# Nanobody mutations at a helix-turn-helix surface

The target was a helix-turn-helix protein from Jatrophihabitans: MQMRVRDLAALTAYVRLLGVSQRRLAGDAGVGHATVNHLLSGRRRHCSAETAAAIERALGCPSGLFFEPVDPVEARVLATRRVTR

The starting binder was a nanobody: EVQLVESGGGTVQPGGSLRLSCEVSGTGINILLMGWDRQAPGKQRELVATIISGYGAMYADSVKGRFAISRDKDKNTVYLEMNNLKPEDTAVYYCDVGSFPRGSRRLPSSWGQGTQVTVSS

Backbone model:
């Protein structure tokens, strides 16, 4: 299942409020630093459900706050693209 | 320890309005976000609205333009003003918070009983 960033400005504001670096967030979530950087910069809006859950767990925020499921048609299109790190 | 008490639910006609309140009391932990989620019978709990300290509010797409979240720091209270209510808004509404220090998780909504909102014609 593919997820998308619900509100990039809110996500970046919360990361800033917590004072956690992108490097630390990536480590805590068990995901690549480039993945976190691209999601937080807006270069990438989508990720796997596993990645989204790991980031939200590392942030200590409610599940589904910053990432939402994509609709079935959009998910099908994303599944045919190359997986990005 | 943090306590959450939801109130303000009730039954209204479609197009009606309600104002939910959530009072947060307890230890002196710093609350970084406060918000609402909801659960209708047979459905998964879903985000409704959240207010983030120093930033502002986020809303689920289904409630944008109809619901407004606000916070009273003096009372540590969050409000949800619900306007133009629809039958699909019928659910139990739960208050939640995300706290400081680092690594703190939002408190489970099971601390409060939630408050029922019913929209019926």
């Amino acid at each position: 299942m593919q997820m998308r960033v619900r509100d990039l400005a809110a996500l970046t504001a919360y990361v800033r409020l917590l004072g956690v670096s992108q490097r630390r967030l990536a480590g805590d979530a068990g995901v690549g630093h480039a993945t976190v950087n691209h999601l937080l910069s807006g270069r990438r809006r989508h990720c796997s459900a596993e990645t989204a859950a790991a980031i939200e767990r590392a942030l200590g925020c409610p599940s589904g706050l910053f990432f939402e499921p994509v609709d079935p048609v959009e998910a099908r299109v994303l599944a045919t693209r190359r997986v990005t790190r | 320890e943090v306590q959450l008490v939801e109130s303000g639910g009730g039954t209204v006609q479609p197009g009606g309005s309600l104002r939910l309140s959530c009072e947060v009391s307890g230890t002196g932990i710093n609350i970084l976000l406060m918000g609402w989620d909801r659960q209708a019978p047979g459905k998964q709990r879903e985000l409704v609205a959240t207010i983030i300290s120093g930033y502002g509010a986020m809303y689920a797409d289904s409630v944008k333009g109809r619901f407004a979240i606000s916070r009273d720091k003096d009372k540590n209270t969050v409000y949800l003003e619900m306007n133009n209510l629809k039958p699909e808004d019928t659910a139990v509404y739960y208050c939640d918070v995300g706290s400081f220090p680092r690594g703190s998780r939002r408190l489970p909504s099971s601390w409060g009983q939630g408050t029922q909102v019913t929209v019926s014609s």

The site comprised target helix residues A9, A10, A13, Y14, L17, L18, A58 and L59, loop residues R6, D7 and G60 to F66, and strand residue E68. Numbering is sequential along each chain, without an antibody scheme. All structures and outcomes here were predicted by a model, and none was tested experimentally. Each mutant was built on and compared with the working design, the best so far. Mutations always refer to the binder.

## CDR2 and the neighboring loops

The mutant S53Y + Y55L + R102D + R105Q ranked far lower. In CDR2, S53 had grazed target L17 and Y55 had covered target A9, A10 and A13. In CDR3, R102 had lain near the like-charged target R24, and R105 had brushed target R57 and G60. The mutant could not be placed reliably, leaving its contacts unknown.

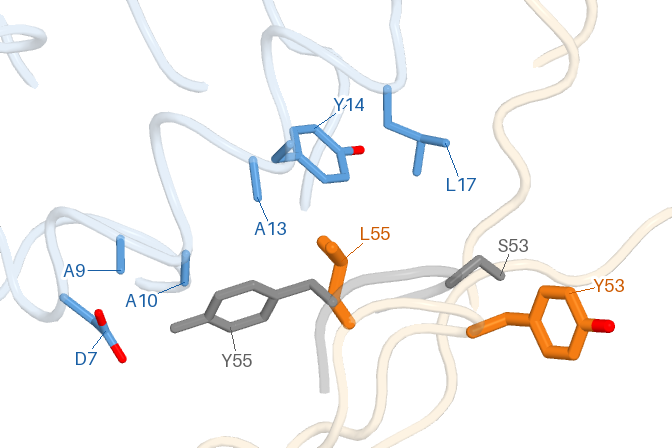
Y55L and S53Y are shown with target A9, A10, A13 and L17, with old side chains gray, new ones orange and target residues blue. The close-ups each come from a single predicted structure, whose polar contacts are dashed; the text counts only contacts that most of the models share.

With L32N + M58I + G98T + S109R, predicted binding was improved. N32 in CDR1 kept the contacts with target Y14 and L17. I58 in CDR2 retained target A10 and L65, exchanging R6 and F66 for D7. In CDR3, previously unengaged positions reached the target: T98 lightly touched Y14 and G60 to P62, and R109 rested against P62. This broader coverage may have helped. The mutant became the working design.

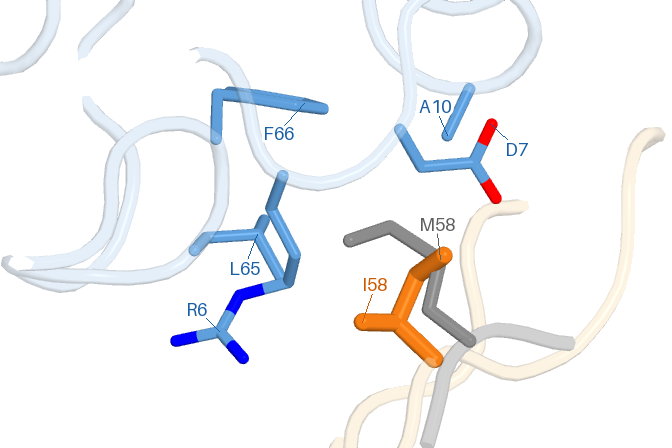
M58I is shown with target R6, D7, A10, L65 and F66.

S53I + Y55L + I58V + Y59D, all in CDR2, was computed to be strongly unfavorable. No dependable pose emerged. The mutations removed the Y55 ring, which by now also hydrogen-bonded to target D7, and shortened I58 beside target L65. S53 and Y59 had only skimmed target L17 and R6, respectively.

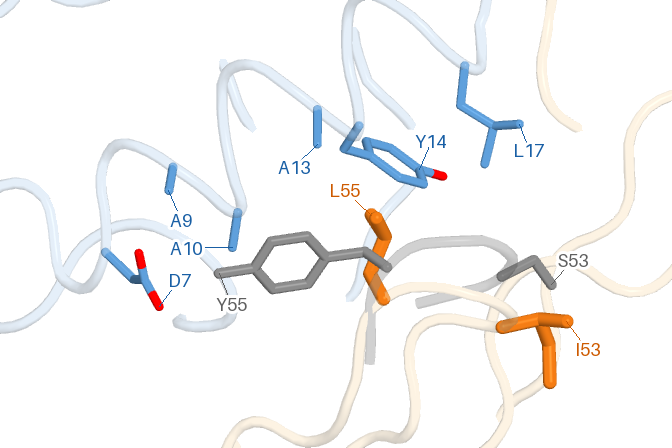
Y55L and S53I are shown with target D7, A10, A13 and L17.

Predicted affinity was much lower for Y55L + D96L + R106Q + R109T, again without a settled pose. In CDR3, D96 had grazed target P62, R109 had leaned on it, and R106 had lacked a steady partner. Y55L was common to every unplaced mutant so far, suggesting that leucine could not substitute for a flat ring over the target's alanines.

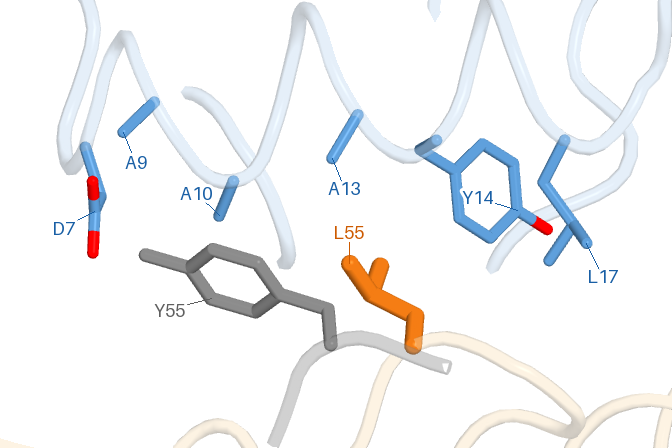
Y55L is shown with target D7, A9, A10 and A13.

## The surface around target Y14 and the alanine patch

The modelled interaction got much weaker with L33M + I58L. In CDR1, L33 had bridged target Y14, C61 and L65, whereas M33 reached only Y14. L58 kept the partners of I58, and binder F100 gained target L17. The flexible methionine may have fitted less snugly than branched leucine, though neither mutation was tested alone.

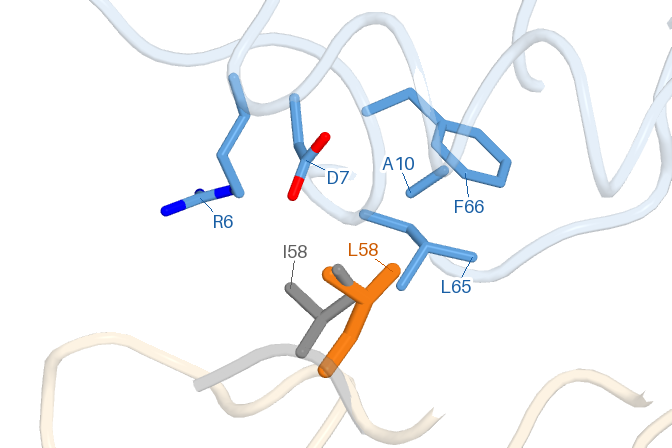
I58L is shown with target D7, A10 and L65.

N32L + Y55F + R102L + R106E ranked far lower. L32 still met target Y14 and L17, and F55 covered the alanines but could not hydrogen-bond to target D7. L102 removed the like-charge pairing with target R24, and E106 made no steady contact. Binder I52 lost target Y14 and I58 lost D7, while L33 gained P62. These shifts did not single out a cause.

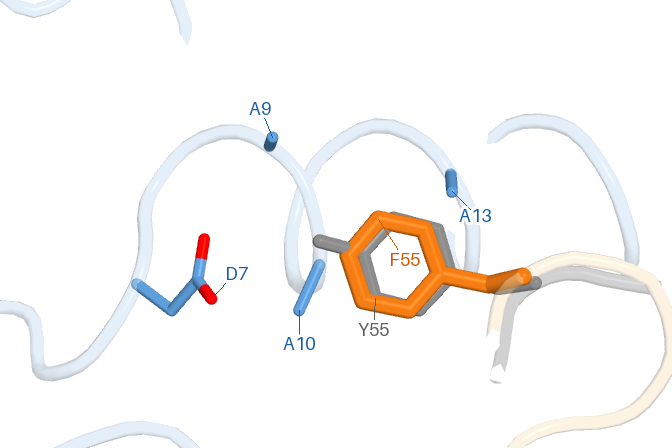
Y55F is shown with target D7, A9, A10 and A13.

For L33I + Y55S, predicted binding was sharply reduced. The model found no convincing arrangement. Serine has a hydroxyl but lacks tyrosine's reach and broad face, so it probably left the alanine patch uncovered, while isoleucine altered the shape presented to target Y14.

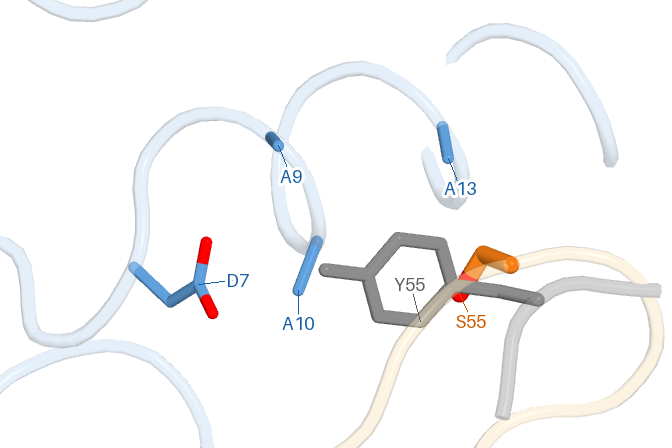
Y55S is shown with target D7, A9, A10 and A13.

L33I + R106S was computed to be unfavorable. I33 kept target Y14 and C61 but exchanged L65 for P62, and binder I58 lost target D7. Position 106 had no steady partner before or after. Isoleucine branches closer to the backbone than leucine, a plausible reason for a poorer fit.

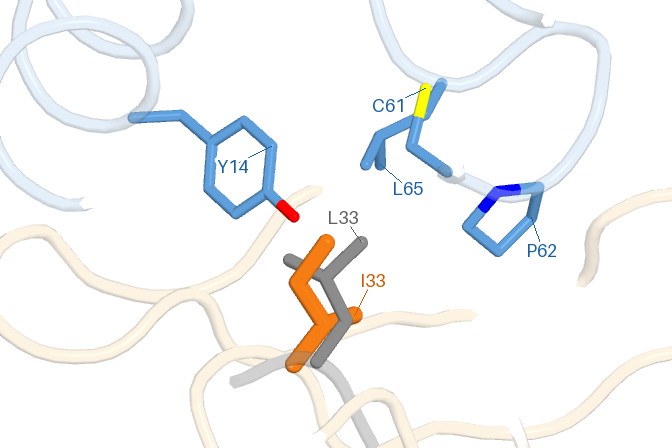
L33I is shown with target Y14, C61, P62 and L65.

Predicted affinity was higher for Y55F + P108L. F55 preserved the alanine contacts while giving up the hydrogen bond to target D7, which was thus dispensable here. Neither proline nor leucine at CDR3 position 108 steadily touched the target, so the contacts did not explain the gain. Both mutations were carried forward.

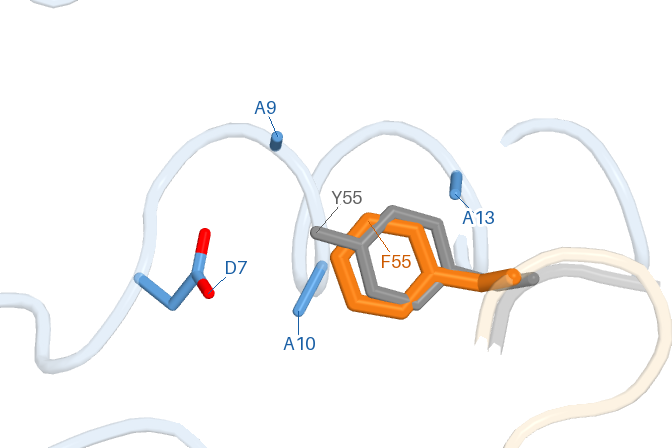
Y55F is shown with target D7, A9, A10 and A13.

## The target's G60 loop and adjoining helices

Y59F + T98I + F100Y + R109W ranked much lower. In the working design, T98 and R109 hydrogen-bonded to the backbone of target G60 and C61, respectively. I98 offered only nonpolar contact with C61 and P62, and W109 with P62. Binder L33 also lost target Y14 and C61, and framework L47 exchanged target L65 for R6. Position 59 still skimmed R6, and position 100 remained unengaged. Losing polar anchors may have unsettled the nearby packing.

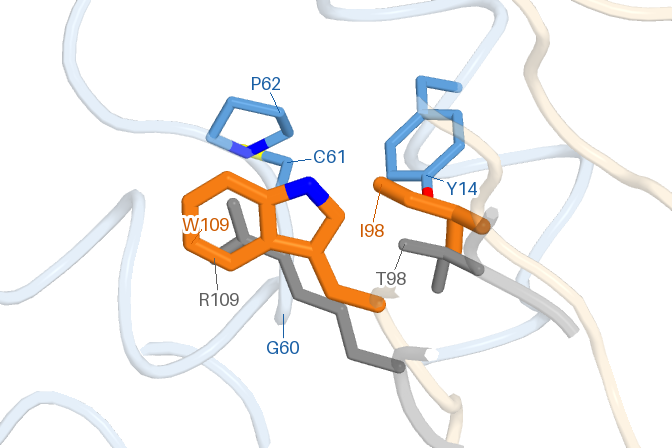
T98I and R109W are shown with target Y14, G60, C61 and P62.

With L33E + F55G, the modelled interaction got far weaker. No trustworthy pose remained. Glutamate brought a charge where leucine had met target Y14, C61 and L65, and glycine removed the ring from the alanine patch. Either could have been costly on such nonpolar surfaces.

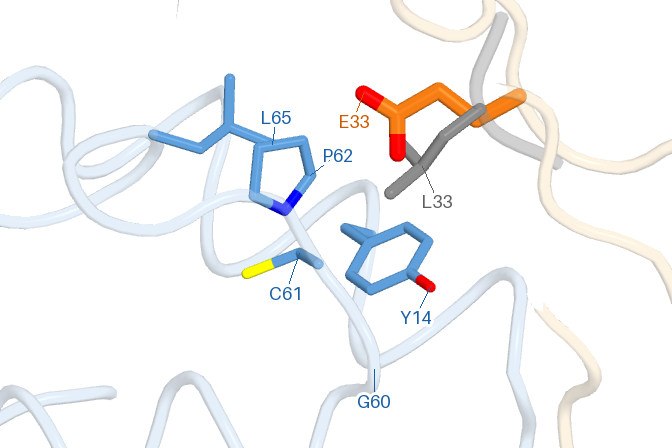
L33E, laid onto the earlier design's pose, is shown with target Y14, C61, P62 and L65.

N32F + F55K + F100I + L107M greatly reduced predicted binding. N32 had touched target L17, and L107 in CDR3 had nestled against target L18 and L59, while F100 had no steady contact. The new contacts could not be established, but a charged lysine seemed a poor match for the alanines under F55.

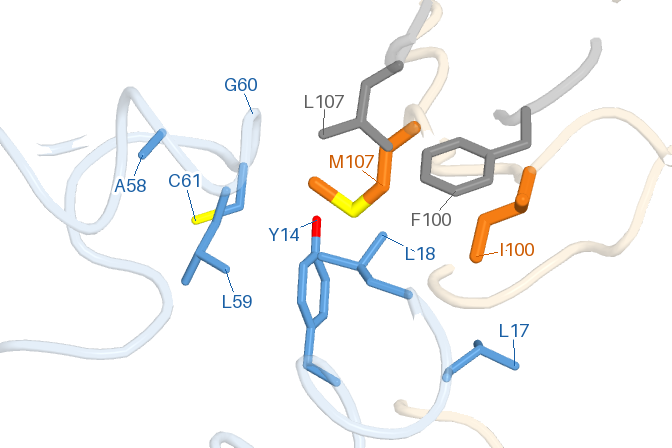
L107M and F100I are shown with target Y14, L17, L18 and L59.

F55R + R109M was computed to be highly unfavorable and could not be positioned with confidence. Arginine replaced the ring over the alanines with a charged group, and methionine could not reproduce the side-chain hydrogen bond of R109 to target C61. Their effects could not be separated.

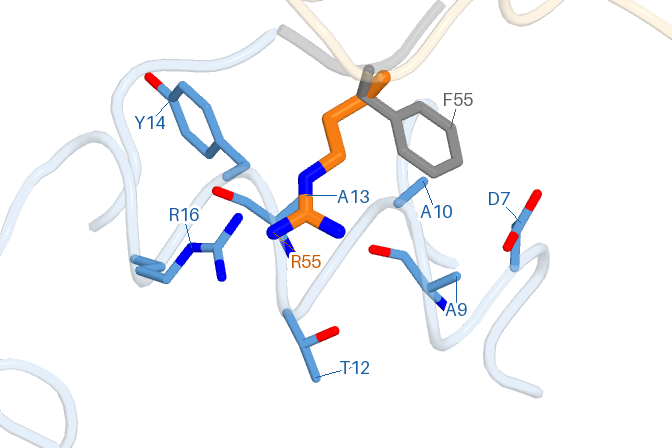
F55R, laid onto the earlier design's pose, is shown with target D7, A9, A10 and A13.

## The rim near target L17 and the CDR2 contact

The mutant S53I + P101R ranked higher. Like serine, I53 only brushed target L17, and CDR3 position 101 had no steady partner in either form. Replacing proline might have changed the loop's flexibility, but the contacts offered no explanation. This became the working design.

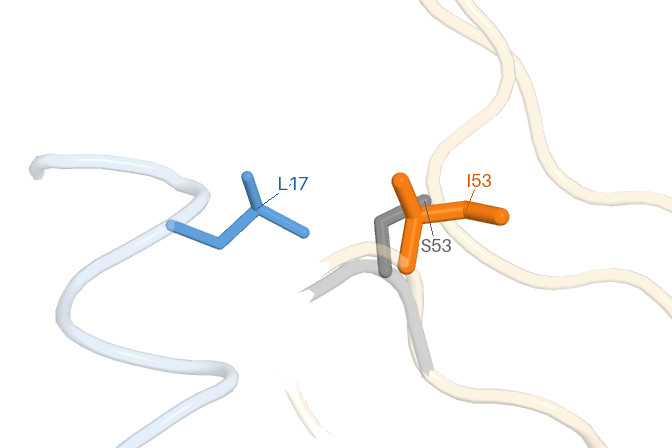
S53I is shown with target L17.

Predicted binding was essentially unchanged by N32S + D96E. Where N32 had touched target L17, S32 contacted and hydrogen-bonded to Y14. E96 still grazed target P62, and binder L47 gained that proline. R109 picked up target G60 but lost its bond to C61. Gains and losses may have cancelled, and the working design was retained.

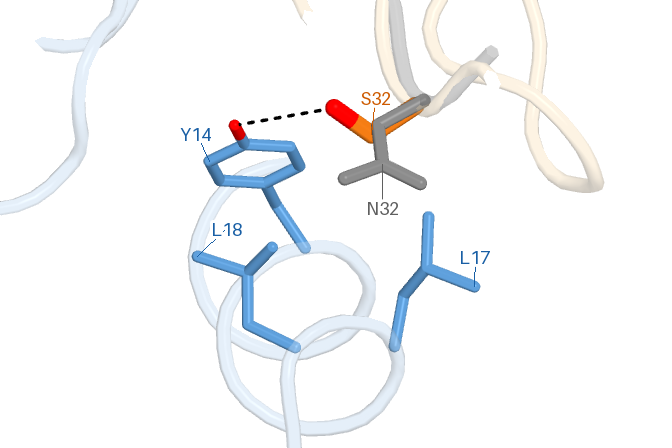
N32S is shown with target Y14, L17 and L18.

N30Q + F55Y gave a higher predicted affinity. The longer Q30 in CDR1 just reached target L17, where N30 had made no steady contact. Y55 kept the alanine contacts and added hydrogen bonds to target D7 and the A10 backbone. Either mutation could have contributed, and both were kept.

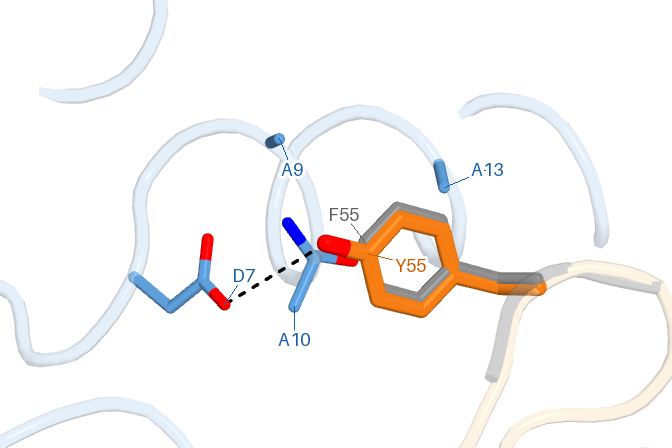
F55Y is shown with target D7, A9, A10 and A13.

R102L + R106V ranked about the same. Neither CDR3 position steadily engaged the target before or after, although binder L107 lost target L18. These two charges appeared to matter little, and the mutations were not adopted.

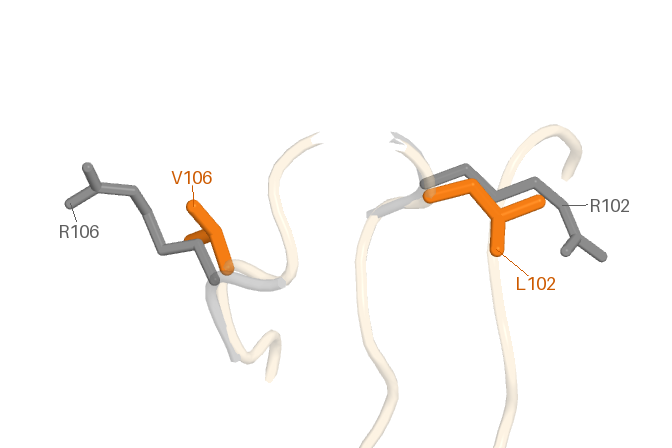
R102L and R106V are shown with no target residue near enough to draw.

Y55F + R106V also left predicted binding about level. F55 lost both hydrogen bonds but still covered the alanines, and V106 stayed unengaged. The ring therefore seemed more important than its hydroxyl. The working design stood.

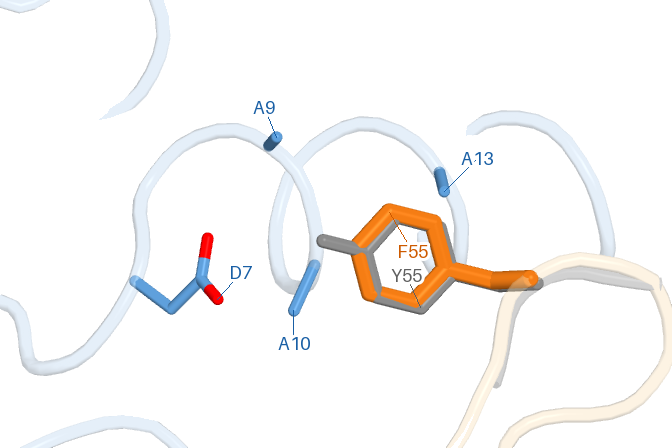
Y55F is shown with target D7, A9, A10 and A13.

## The resulting interface

The best design carried N30Q + L32N + S53I + M58I + G98T + P101R + P108L + S109R. It ranked far higher than the start and had a confidently predicted interface.

Its sequence was: EVQLVESGGGTVQPGGSLRLSCEVSGTGIQINLMGWDRQAPGKQRELVATIIIGYGAIYADSVKGRFAISRDKDKNTVYLEMNNLKPEDTAVYYCDVTSFRRGSRRLLRSWGQGTQVTVSS

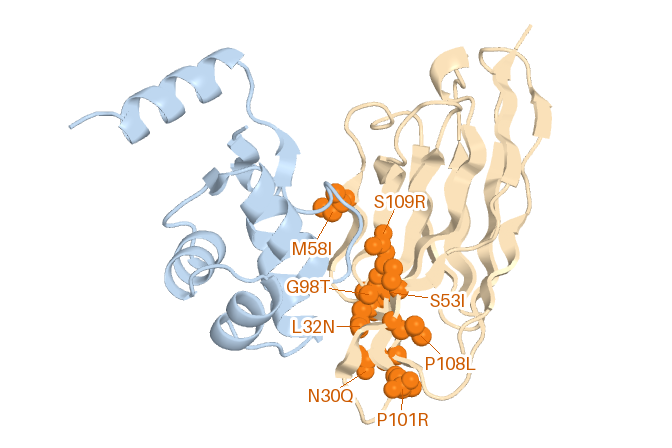
The whole final complex is shown with the target pale blue, the binder pale orange and side chains that differ from the start as orange spheres.

The predictions favored an aromatic ring, tyrosine or phenylalanine, at binder position 55 over target A9, A10 and A13. Every mutant with a small, aliphatic or charged residue there lacked a reliable pose, although each carried other mutations too. Leucine was preferred at binder position 33, against target Y14, C61 and L65; mutants with methionine, isoleucine or glutamate all ranked lower.

Nonpolar binder residues supported this center, with L47 and I58 against target L65, I52 against Y14 and F66, and F100 and L107 against L18. Polar T98 and R109 suited the backbone of target G60 and C61, while binder position 32 accepted asparagine or serine. Framework D61 formed a salt bridge with target R6, despite lying near the like-charged E68. Binder positions 102 and 106 tolerated nonpolar replacements.

Overall, the predictions favored close nonpolar packing bordered by hydrogen-bond donors, and argued against removing the ring at 55, reshaping or charging L33, or making both 98 and 109 hydrophobic.